Designing a minibinder against a Negativicutes tail terminator

The site on this tail terminator from Negativicutes poses a problem of mixed chemistry. Its strands and loops set tryptophans and aliphatic side chains among acids, bases and hydroxyl groups, so a binder has to cover nonpolar surface without leaving the neighbouring polar groups short of partners. The starting design is a helical minibinder of 63 residues that approaches the site with its first two helices.

Target sequence: MLWWPIAKHLVDFLAAKPEFAEPWQVYPGSKGKAKEYPCVEVQWDQESGLSVHKSNEGGITLWVDVWVPSDEVEPDVVYQQQYEVQRVILDSLRDWSDLLLKDLKVAAKVDCPGIASEGTITRPTFGCSIILTIEWRKSRYV

Starting design: SLEQYVREEAIMIKNRMKIARKNPQFRPQVLKQYDDFIEFLKDNGFPDMIKEMRDFAREILGV

This is the structural model for those sequences.
């Protein structure tokens, strides 16, 4: 079971990227955190494949929610910002997978089955939801 | 505020329902999130949002 170490690693990895420097807020999703915009929230959904007989592998689902300010912002600027952030996250997933192996000794296949937003720009903030699946396997105990 | 939390939570759950429609393996967890949100709305008195969420879930996931 590795959902928290892996989710925390993703938060730290994204937060360290130059594209998420101030004013971006990147944090694990919690109802106890004050929201400021723009932000990326990483929420754990579930971990699967757990067995008393297979403790060295599993599957994790994370929801990555991206919120950008839209109040008094031109629609093309709102879409551009949302698109650029989605690209930064998706284009970084291979690098993140490599760092998981280095830092946590976890080989991971990371996929994005989908991204969705509302059909029109909502105000005062515009959000999208990104689902990530992480199929992980760690080194043997020795 | 509570009203802003409700609006943003509704948006995210609707977005996740759109993903689950095309990726049925995620339906159970999205439906759980939806069910929990409906209970939260009942507990906090948001009947128009309950109707909105139920109509959307019926349209998108057939529930």
């Amino acid at each position: 079971m590795l959902w928290w170490p892996i989710a925390k690693h993703l938060v730290d990895f994204l937060a360290a990227k130059p594209e998420f420097a101030e004013p971006w807020q990147v944090y694990p999703g919690s109802k106890g955190k004050a929201k400021e915009y723009p932000c990326v929230e990483v929420q754990w959904d579930q971990e699967s494949g757990l067995s008393v007989h297979k403790s060295n592998e599993g599957g994790i689902t994370l929801w990555v929610d991206v919120w950008v300010p839209s109040d008094e912002v031109e629609p093309d600027v709102v879409y551009q910002q949302q698109y650029e952030v989605q690209r930064v996250i998706l284009d970084s997933l291979r690098d993140w997978s490599d760092l998981l192996l280095k830092d946590l000794k976890v080989a991971a296949k990371v996929d994005c089955p989908g991204i969705a937003s509302e059909g029109t720009i909502t105000r005062p903030t515009f959000g999208c939801s990104i689902i990530l699946t992480i199929e992980w396997r760690k080194s043997r105990y020795v | 505020s509570l009203e802003q939390y409700v609006r943003e939570e509704a948006i995210m759950i609707k977005n996740r329902m759109k993903i689950a429609r095309k990726n049925p393996q995620f339906r159970p967890q999205v439906l759980k999130q939806y069910d929990d949100f409906i209970e939260f709305l009942k507990d906090n008195g948001f009947p128009d949002m309950i109707k909105e969420m139920r109509d959307f879930a019926r349209e998108i996931l057939g529930v």

All structures and binding outcomes described here come from computation, not from measurement. Each variant is built on, and compared with, the working design, meaning the best one so far. Edited residues always belong to the binder, and the residues they contact belong to the target.

1. Arg16Trp/Lys18Gln/Ile19Trp is predicted to bind far worse. In the starting design, Arg16 forms a salt bridge with the target's Asp65, hydrogen-bonds to Gln43 and Ser129, and lies against Trp63. Lys18 touches Ala116 and bonds to the Ser117 backbone, while Ile19 sits among Trp63, Gly114, Ile115, Ala116 and Ile131. The variant has no reliable placement, but losing the charge pair and crowding two indoles into this part of helix 1 are plausible causes.

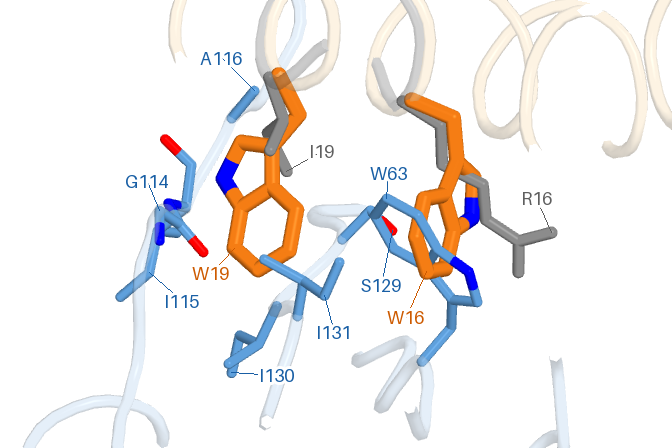
Ile19Trp and Arg16Trp laid onto the earlier pose near target Trp63, Ala116 and Ile131, with old side chains gray, new ones orange and target residues blue. Throughout, dashed lines are the polar contacts of just the one model drawn; the text goes by what most predictions agree on, which may be fewer bonds.

2. With Glu8Phe/Arg16Ile/Gln29Tyr, predicted affinity is much lower. Glu8 pairs with the target's Lys35, hydrogen-bonds to Tyr37 and Thr125, and rests on Trp67, while Gln29 in helix 2 bonds to Asp45. No dependable complex emerges. Phenylalanine and isoleucine cannot supply the salt bridges made from positions 8 and 16, which may account for the drop.

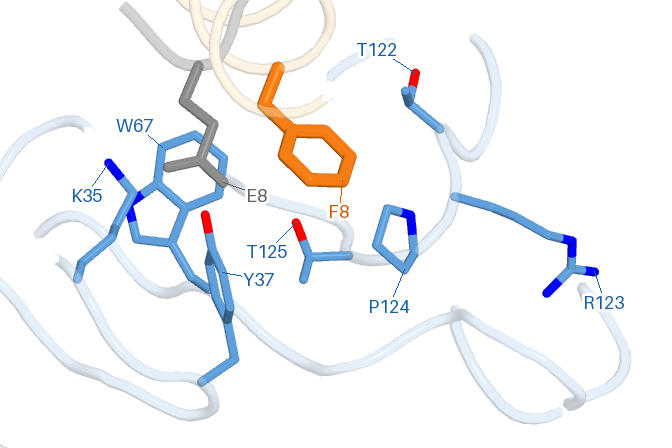
Glu8Phe beside target Lys35, Tyr37, Trp67 and Thr125.

3. Ile11Met/Ile19Val/Phe26Met is predicted to weaken binding. Ile11 lies against the target's Trp67, Glu118 and Thr122, and Phe26 in helix 2 covers Thr61, Pro113, Ile131 and Thr133. All three replacements remain hydrophobic, yet the binder's position becomes uncertain. This suggests that shape matters at one or more of these sites, since valine is shorter than isoleucine and methionine is flexible and lacks a flat ring.

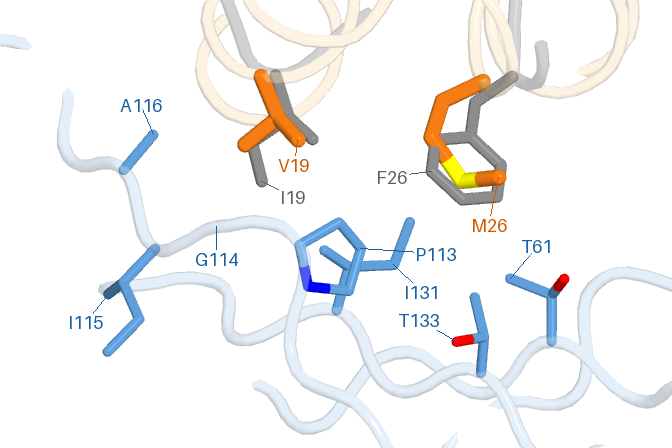
Ile19Val and Phe26Met near target Pro113, Ala116 and Ile131.

4. For Gln4Arg/Phe26Lys/Val30Leu, predicted binding is reduced. Beforehand, Gln4 hydrogen-bonds to the target's Tyr37 and Val30 touches Trp63. The new interface cannot be modelled with confidence. A charged lysine seems a poor match for the uncharged patch under Phe26, although either of the other edits could contribute.

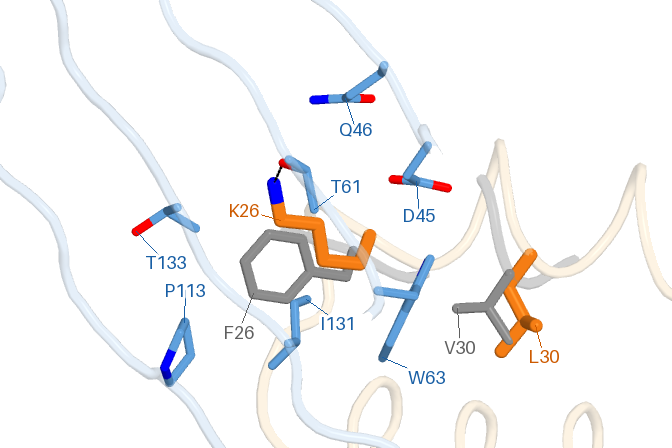
Phe26Lys and Val30Leu near target Thr61, Trp63, Pro113 and Ile131.

5. Arg7His/Gln29Ser is predicted to bind better. Arg7 only grazes the target's Arg123 and Pro124, and His7 likewise just brushes Arg123. Ser29 keeps the hydrogen bond to Asp45 but gives up the packing that glutamine made there, and the binder's Glu8 loses its contact with Trp67. These contacts do not explain the gain. Removing a positive charge near Arg123 may help, as may holding Asp45 with a shorter, less flexible side chain. Both edits enter the working design.

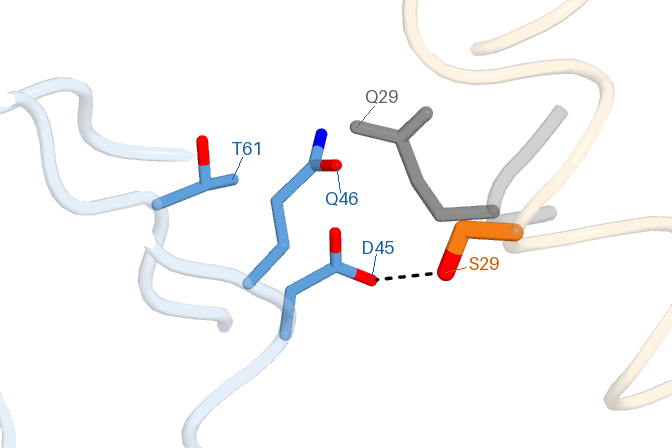
Gln29Ser beside target Asp45, Gln46 and Thr61.

6. Predicted affinity is far lower with Glu8Asp/Ile19Met/Asn23Gln. In the working design, Glu8 engages both the side chain and the backbone of the target's Lys35, Ile19 fills its site beside Trp63 and Ala116, and Asn23, in a binder loop, skims Pro113. The variant finds no convincing binding mode. Methionine may fit the Ile19 site less well than a branched side chain, but the three edits cannot be separated.

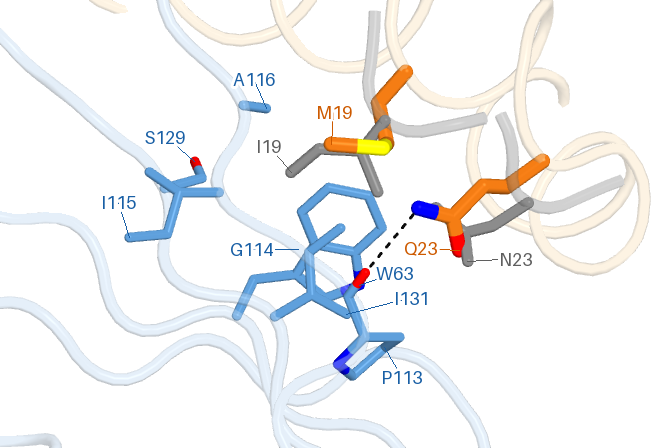
Ile19Met and Asn23Gln near target Trp63, Pro113 and Ala116.

7. Ile11Val/Met12Asp/Arg16Gln is predicted to weaken binding greatly. Ile11 and Met12 both rest on the target's Trp67, and Met12 also touches Asp65, the partner of Arg16. With no trustworthy structure, the explanation is only an inference: the edits put a negative charge near Asp65 while removing the positive charge that pairs with it.

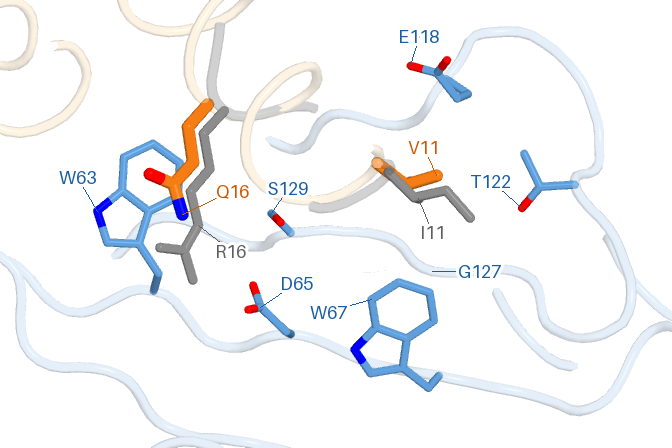
Arg16Gln and Ile11Val near target Trp63, Asp65, Trp67 and Glu118.

8. Ser1Tyr/Glu8Asp/Gln25Tyr is also predicted to bind much worse. Ser1 and Gln25 sit at the fringe of the interface, with only glancing contact to the target's Ala34 and Gln46, respectively. The edits add bulky rings there and shorten the acid facing Lys35. The resulting pose is unreliable, and the earlier contacts do not reveal which change is responsible.

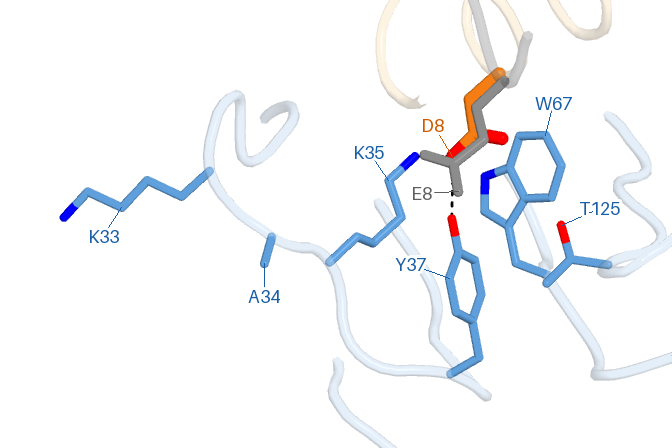
Glu8Asp beside target Lys35, Tyr37, Trp67 and Thr125.

9. With Glu8Arg/Ile11Ala/Phe26Tyr, predicted affinity is lower. Arg8 reaches the target's Tyr37 and Trp67, but it replaces the salt bridge to Lys35 with a close approach of like charges. Ala11 keeps Glu118 and loses Trp67, while Tyr26 retains most of the phenylalanine's contacts but loses Thr133. The binder's Gln4 and Tyr5 also come away from Ala34 and Lys33. The lost charge pair and thinner packing could both contribute.

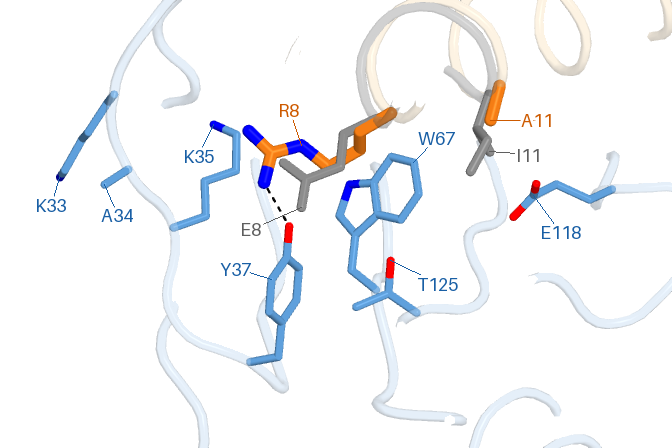
Glu8Arg and Ile11Ala near target Lys35, Tyr37, Trp67 and Glu118.

10. Tyr5Asp/Arg16His reduces predicted binding. Tyr5 lies against the target's Gly32 and Lys33, which Asp5 hardly reaches. His16 stays on Trp63 and hydrogen-bonds to Asp65 and Ser129, but the salt bridge and the bond to Gln43 disappear. The binder's Glu8 shifts as well, trading its bond to the Lys35 backbone for contacts with Trp67 and Thr125. A mostly neutral histidine is probably an incomplete substitute for arginine, though the lost ring at position 5 may matter too.

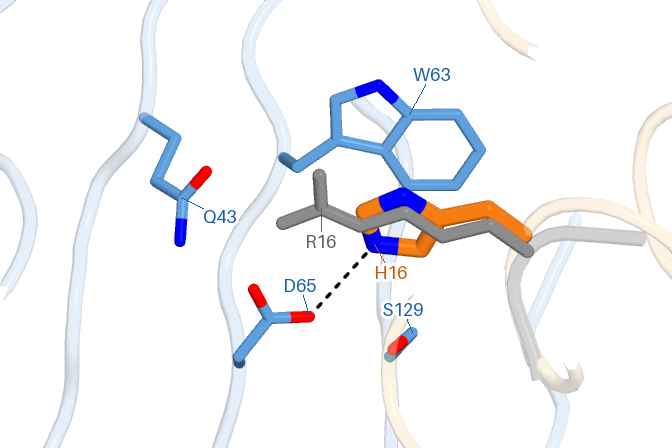
Arg16His among target Gln43, Trp63, Asp65 and Ser129.

11. Arg16Leu/Ile19Val/Phe26Ile lowers predicted affinity sharply. The original side chains all work around the target's Trp63 and Ile131, and without them the binder has no well-defined position. Leucine cannot pair with Asp65, and the smaller side chains at 19 and 26 would probably leave nonpolar surface uncovered.

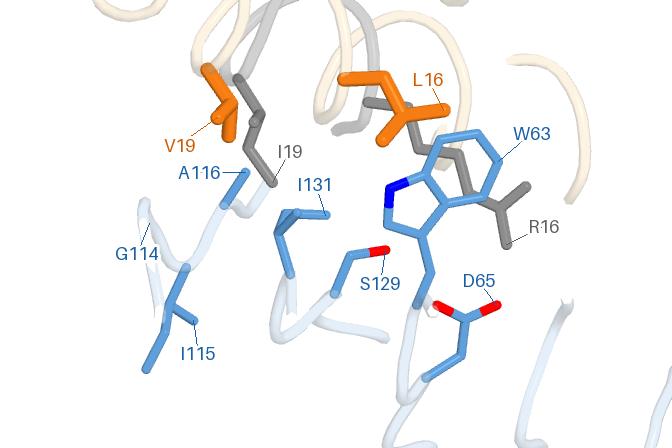
Ile19Val and Arg16Leu near target Trp63, Asp65, Ala116 and Ile131.

12. Predicted binding is greatly reduced by Lys14Met/Phe26Lys. Lys14 has no persistent target contact in the working design, whereas Phe26 spans the patch around Pro113 and Ile131. The modelled complex is too uncertain to inspect. Exchanging that ring for a charge is the likelier cause, in keeping with variant 4, although neither variant tests it alone.

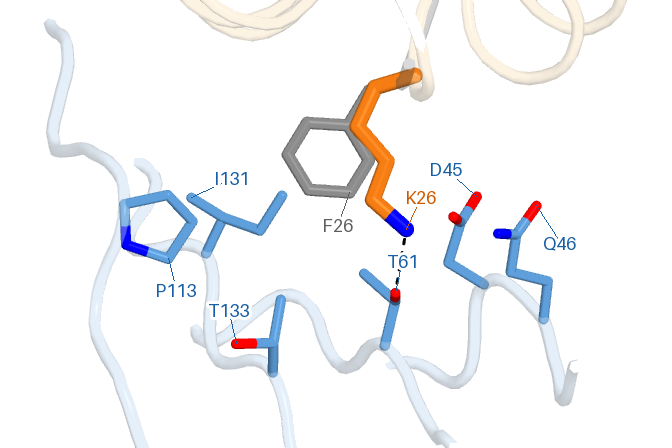
Phe26Lys near target Thr61, Pro113, Ile131 and Thr133.

13. The variant Ile11Thr/Arg16Val is predicted to bind far worse. Threonine offers less nonpolar surface to the target's Trp67 than isoleucine does, and valine has neither the reach nor the charge to engage Gln43 and Asp65. No credible arrangement is found, so both explanations remain tentative.

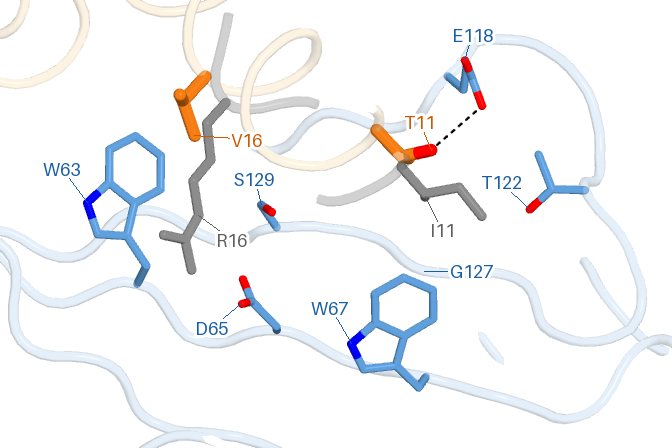
Arg16Val and Ile11Thr near target Trp63, Asp65, Trp67 and Glu118.

14. With Glu8Asp/Met12Arg/Ile13Val, predicted affinity is higher. Arg12 preserves methionine's packing on the target's Asp65 and Trp67 and adds salt bridges to Glu41 and Asp65, though it also comes close to the like charge of Lys35. Asp8 keeps the salt bridge to Lys35 and now contacts Tyr37, Thr125 and Trp67. Position 13 stays out of steady contact. Nearby, the binder's Gln4 bonds to Thr125 and His7 settles on Arg123 and Pro124, while contacts with Lys33 and Ala34 are lost.

Arginine plausibly suits this spot because its long stem can cover the tryptophan while its tip reaches both acids. Glu8Asp also appeared in variants 6 and 8, both predicted to bind far worse, so its value may depend on the accompanying edits. All three edits are carried forward.

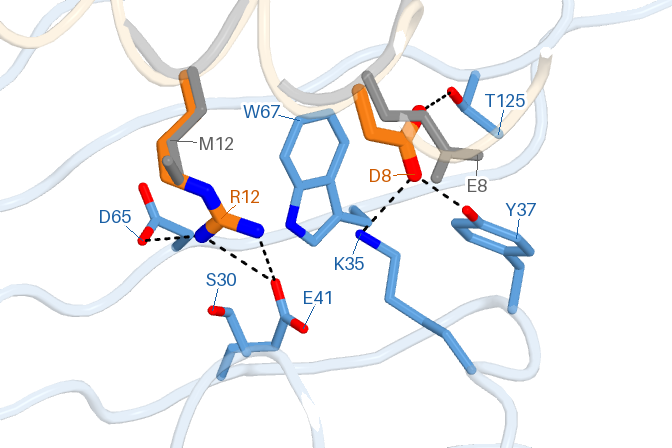
Glu8Asp and Met12Arg among target Lys35, Glu41, Asp65 and Trp67.

15. His7Arg/Gln33Leu/Phe56Tyr is predicted to weaken binding. His7 by now packs against the target's Arg123, Pro124 and Thr125 and hydrogen-bonds to Thr125 and the Arg123 backbone, whereas Arg7 makes only passing contact with this loop. Leu33 loses glutamine's hydrogen bond to Asp45, and Tyr56 in helix 3 merely brushes Glu118. The binder's Arg12 gains a bond to Gln43, but Gln4 loses Thr125. The result agrees with variant 5 in favoring histidine at position 7, though the loss at position 33 may share responsibility.

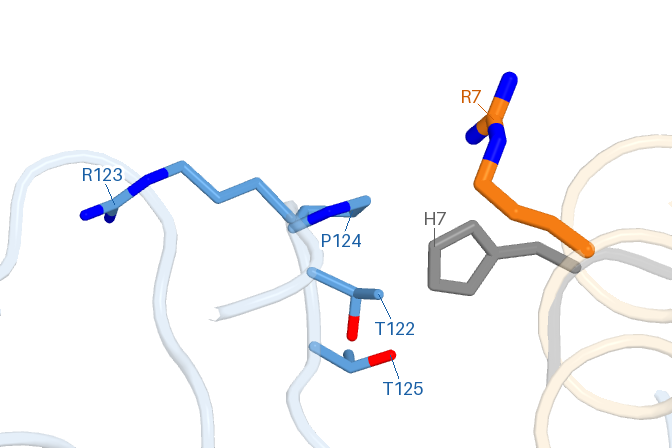
His7Arg beside target Thr122, Arg123, Pro124 and Thr125.

16. Predicted binding is improved by Asn15Leu/Asp48Glu/Phe56Asn. Asn15 touches the target's Ala116 and Ser117 and hydrogen-bonds to the backbones of Glu118 and Gly127. Leu15 gives up those bonds but packs more widely, adding Glu118, Cys128 and Ser129. Elsewhere in the binder, Lys14 meets Glu118 and Asn23 bonds to the Pro113 backbone, while Lys18 loses its bond to Ser117 and Ile11 leaves Gly127. Positions 48 and 56 in helix 3 make no lasting target contact before or after. Better filling by leucine is therefore the likeliest explanation, although it is not isolated. The working design takes all three edits.

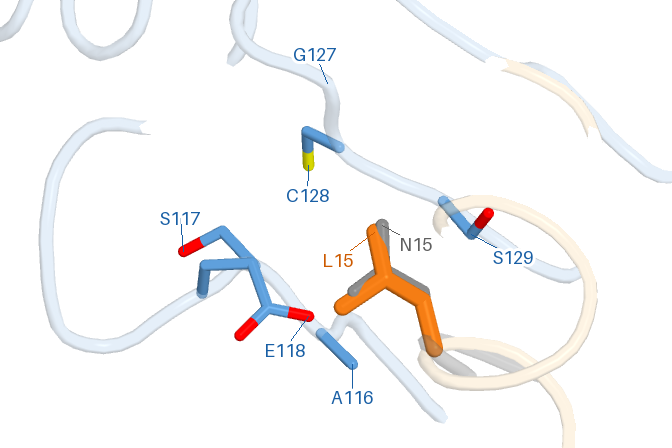
Asn15Leu among target Ala116, Ser117, Glu118, Cys128 and Ser129.

17. Asp8Leu/Lys32His is predicted to bind worse. Leu8 packs on the target's Trp67 and Thr125 but cannot make aspartate's salt bridge to Lys35 or its hydrogen bonds to Tyr37 and Thr125. His32 hydrogen-bonds to Glu47, which Lys32 had packed against. The binder's Ile11 gains contact with Glu118, while Gln4, His7 and Lys14 lose contacts with Thr125, Pro124 and Glu118, respectively. Together with variants 2 and 9, this suggests that position 8 is best served by an acid.

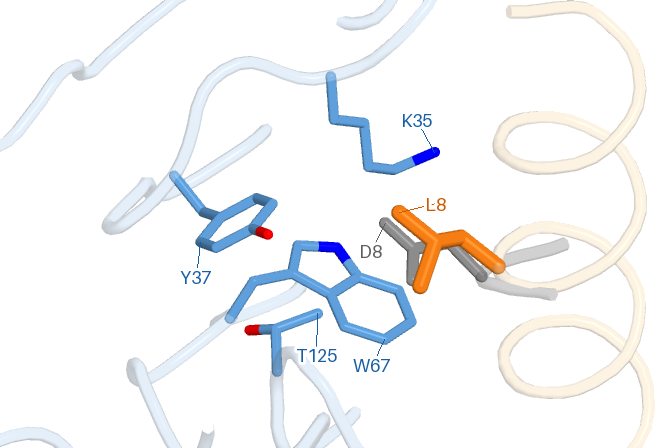
Asp8Leu beside target Lys35, Tyr37, Trp67 and Thr125.

The best design overall is variant 16, which carries Arg7His/Glu8Asp/Met12Arg/Ile13Val/Asn15Leu/Gln29Ser/Asp48Glu/Phe56Asn. It is predicted to bind far better than the starting design, and its interface is modelled with confidence.

Final design: SLEQYVHDEAIRVKLRMKIARKNPQFRPSVLKQYDDFIEFLKDNGFPEMIKEMRDNAREILGV

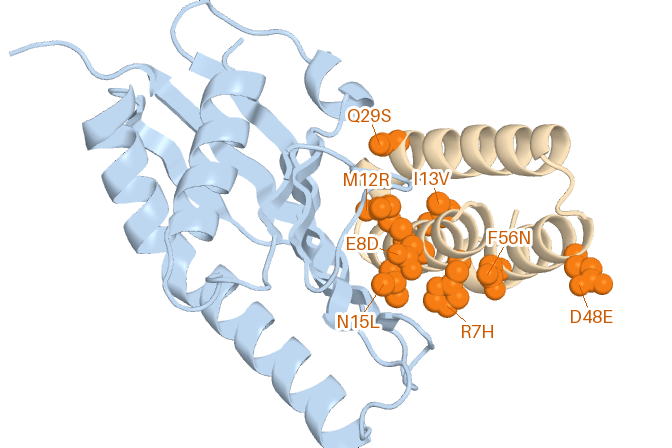
The whole final complex, with the target pale blue, the binder pale orange and side chains that differ from the start shown as orange spheres.

Along helix 1 of the binder, the predictions favor charges matched to the target: an acid at position 8 for Lys35, arginine at 12 for Glu41 and Asp65, and arginine at 16 for Asp65 and Gln43. They also favor close nonpolar packing, with Ile11 on the target's Trp67, Leu15 across Ala116 and Cys128, Ile19 beside Trp63, and Phe26 over Pro113 and Ile131. At the edges, the preferred design has histidine at 7 against the target's Arg123 and Pro124, and a small hydrogen-bond donor at 29 for Asp45.

The predictions disfavor a basic or hydrophobic residue at binder position 8, an acid at 12, loss of Arg16, and changes to the size or shape of Ile11, Ile19 and Phe26, including a charge at 26. Because every variant combines edits, these preferences are inferred from patterns, and those that recur across several variants are the best supported.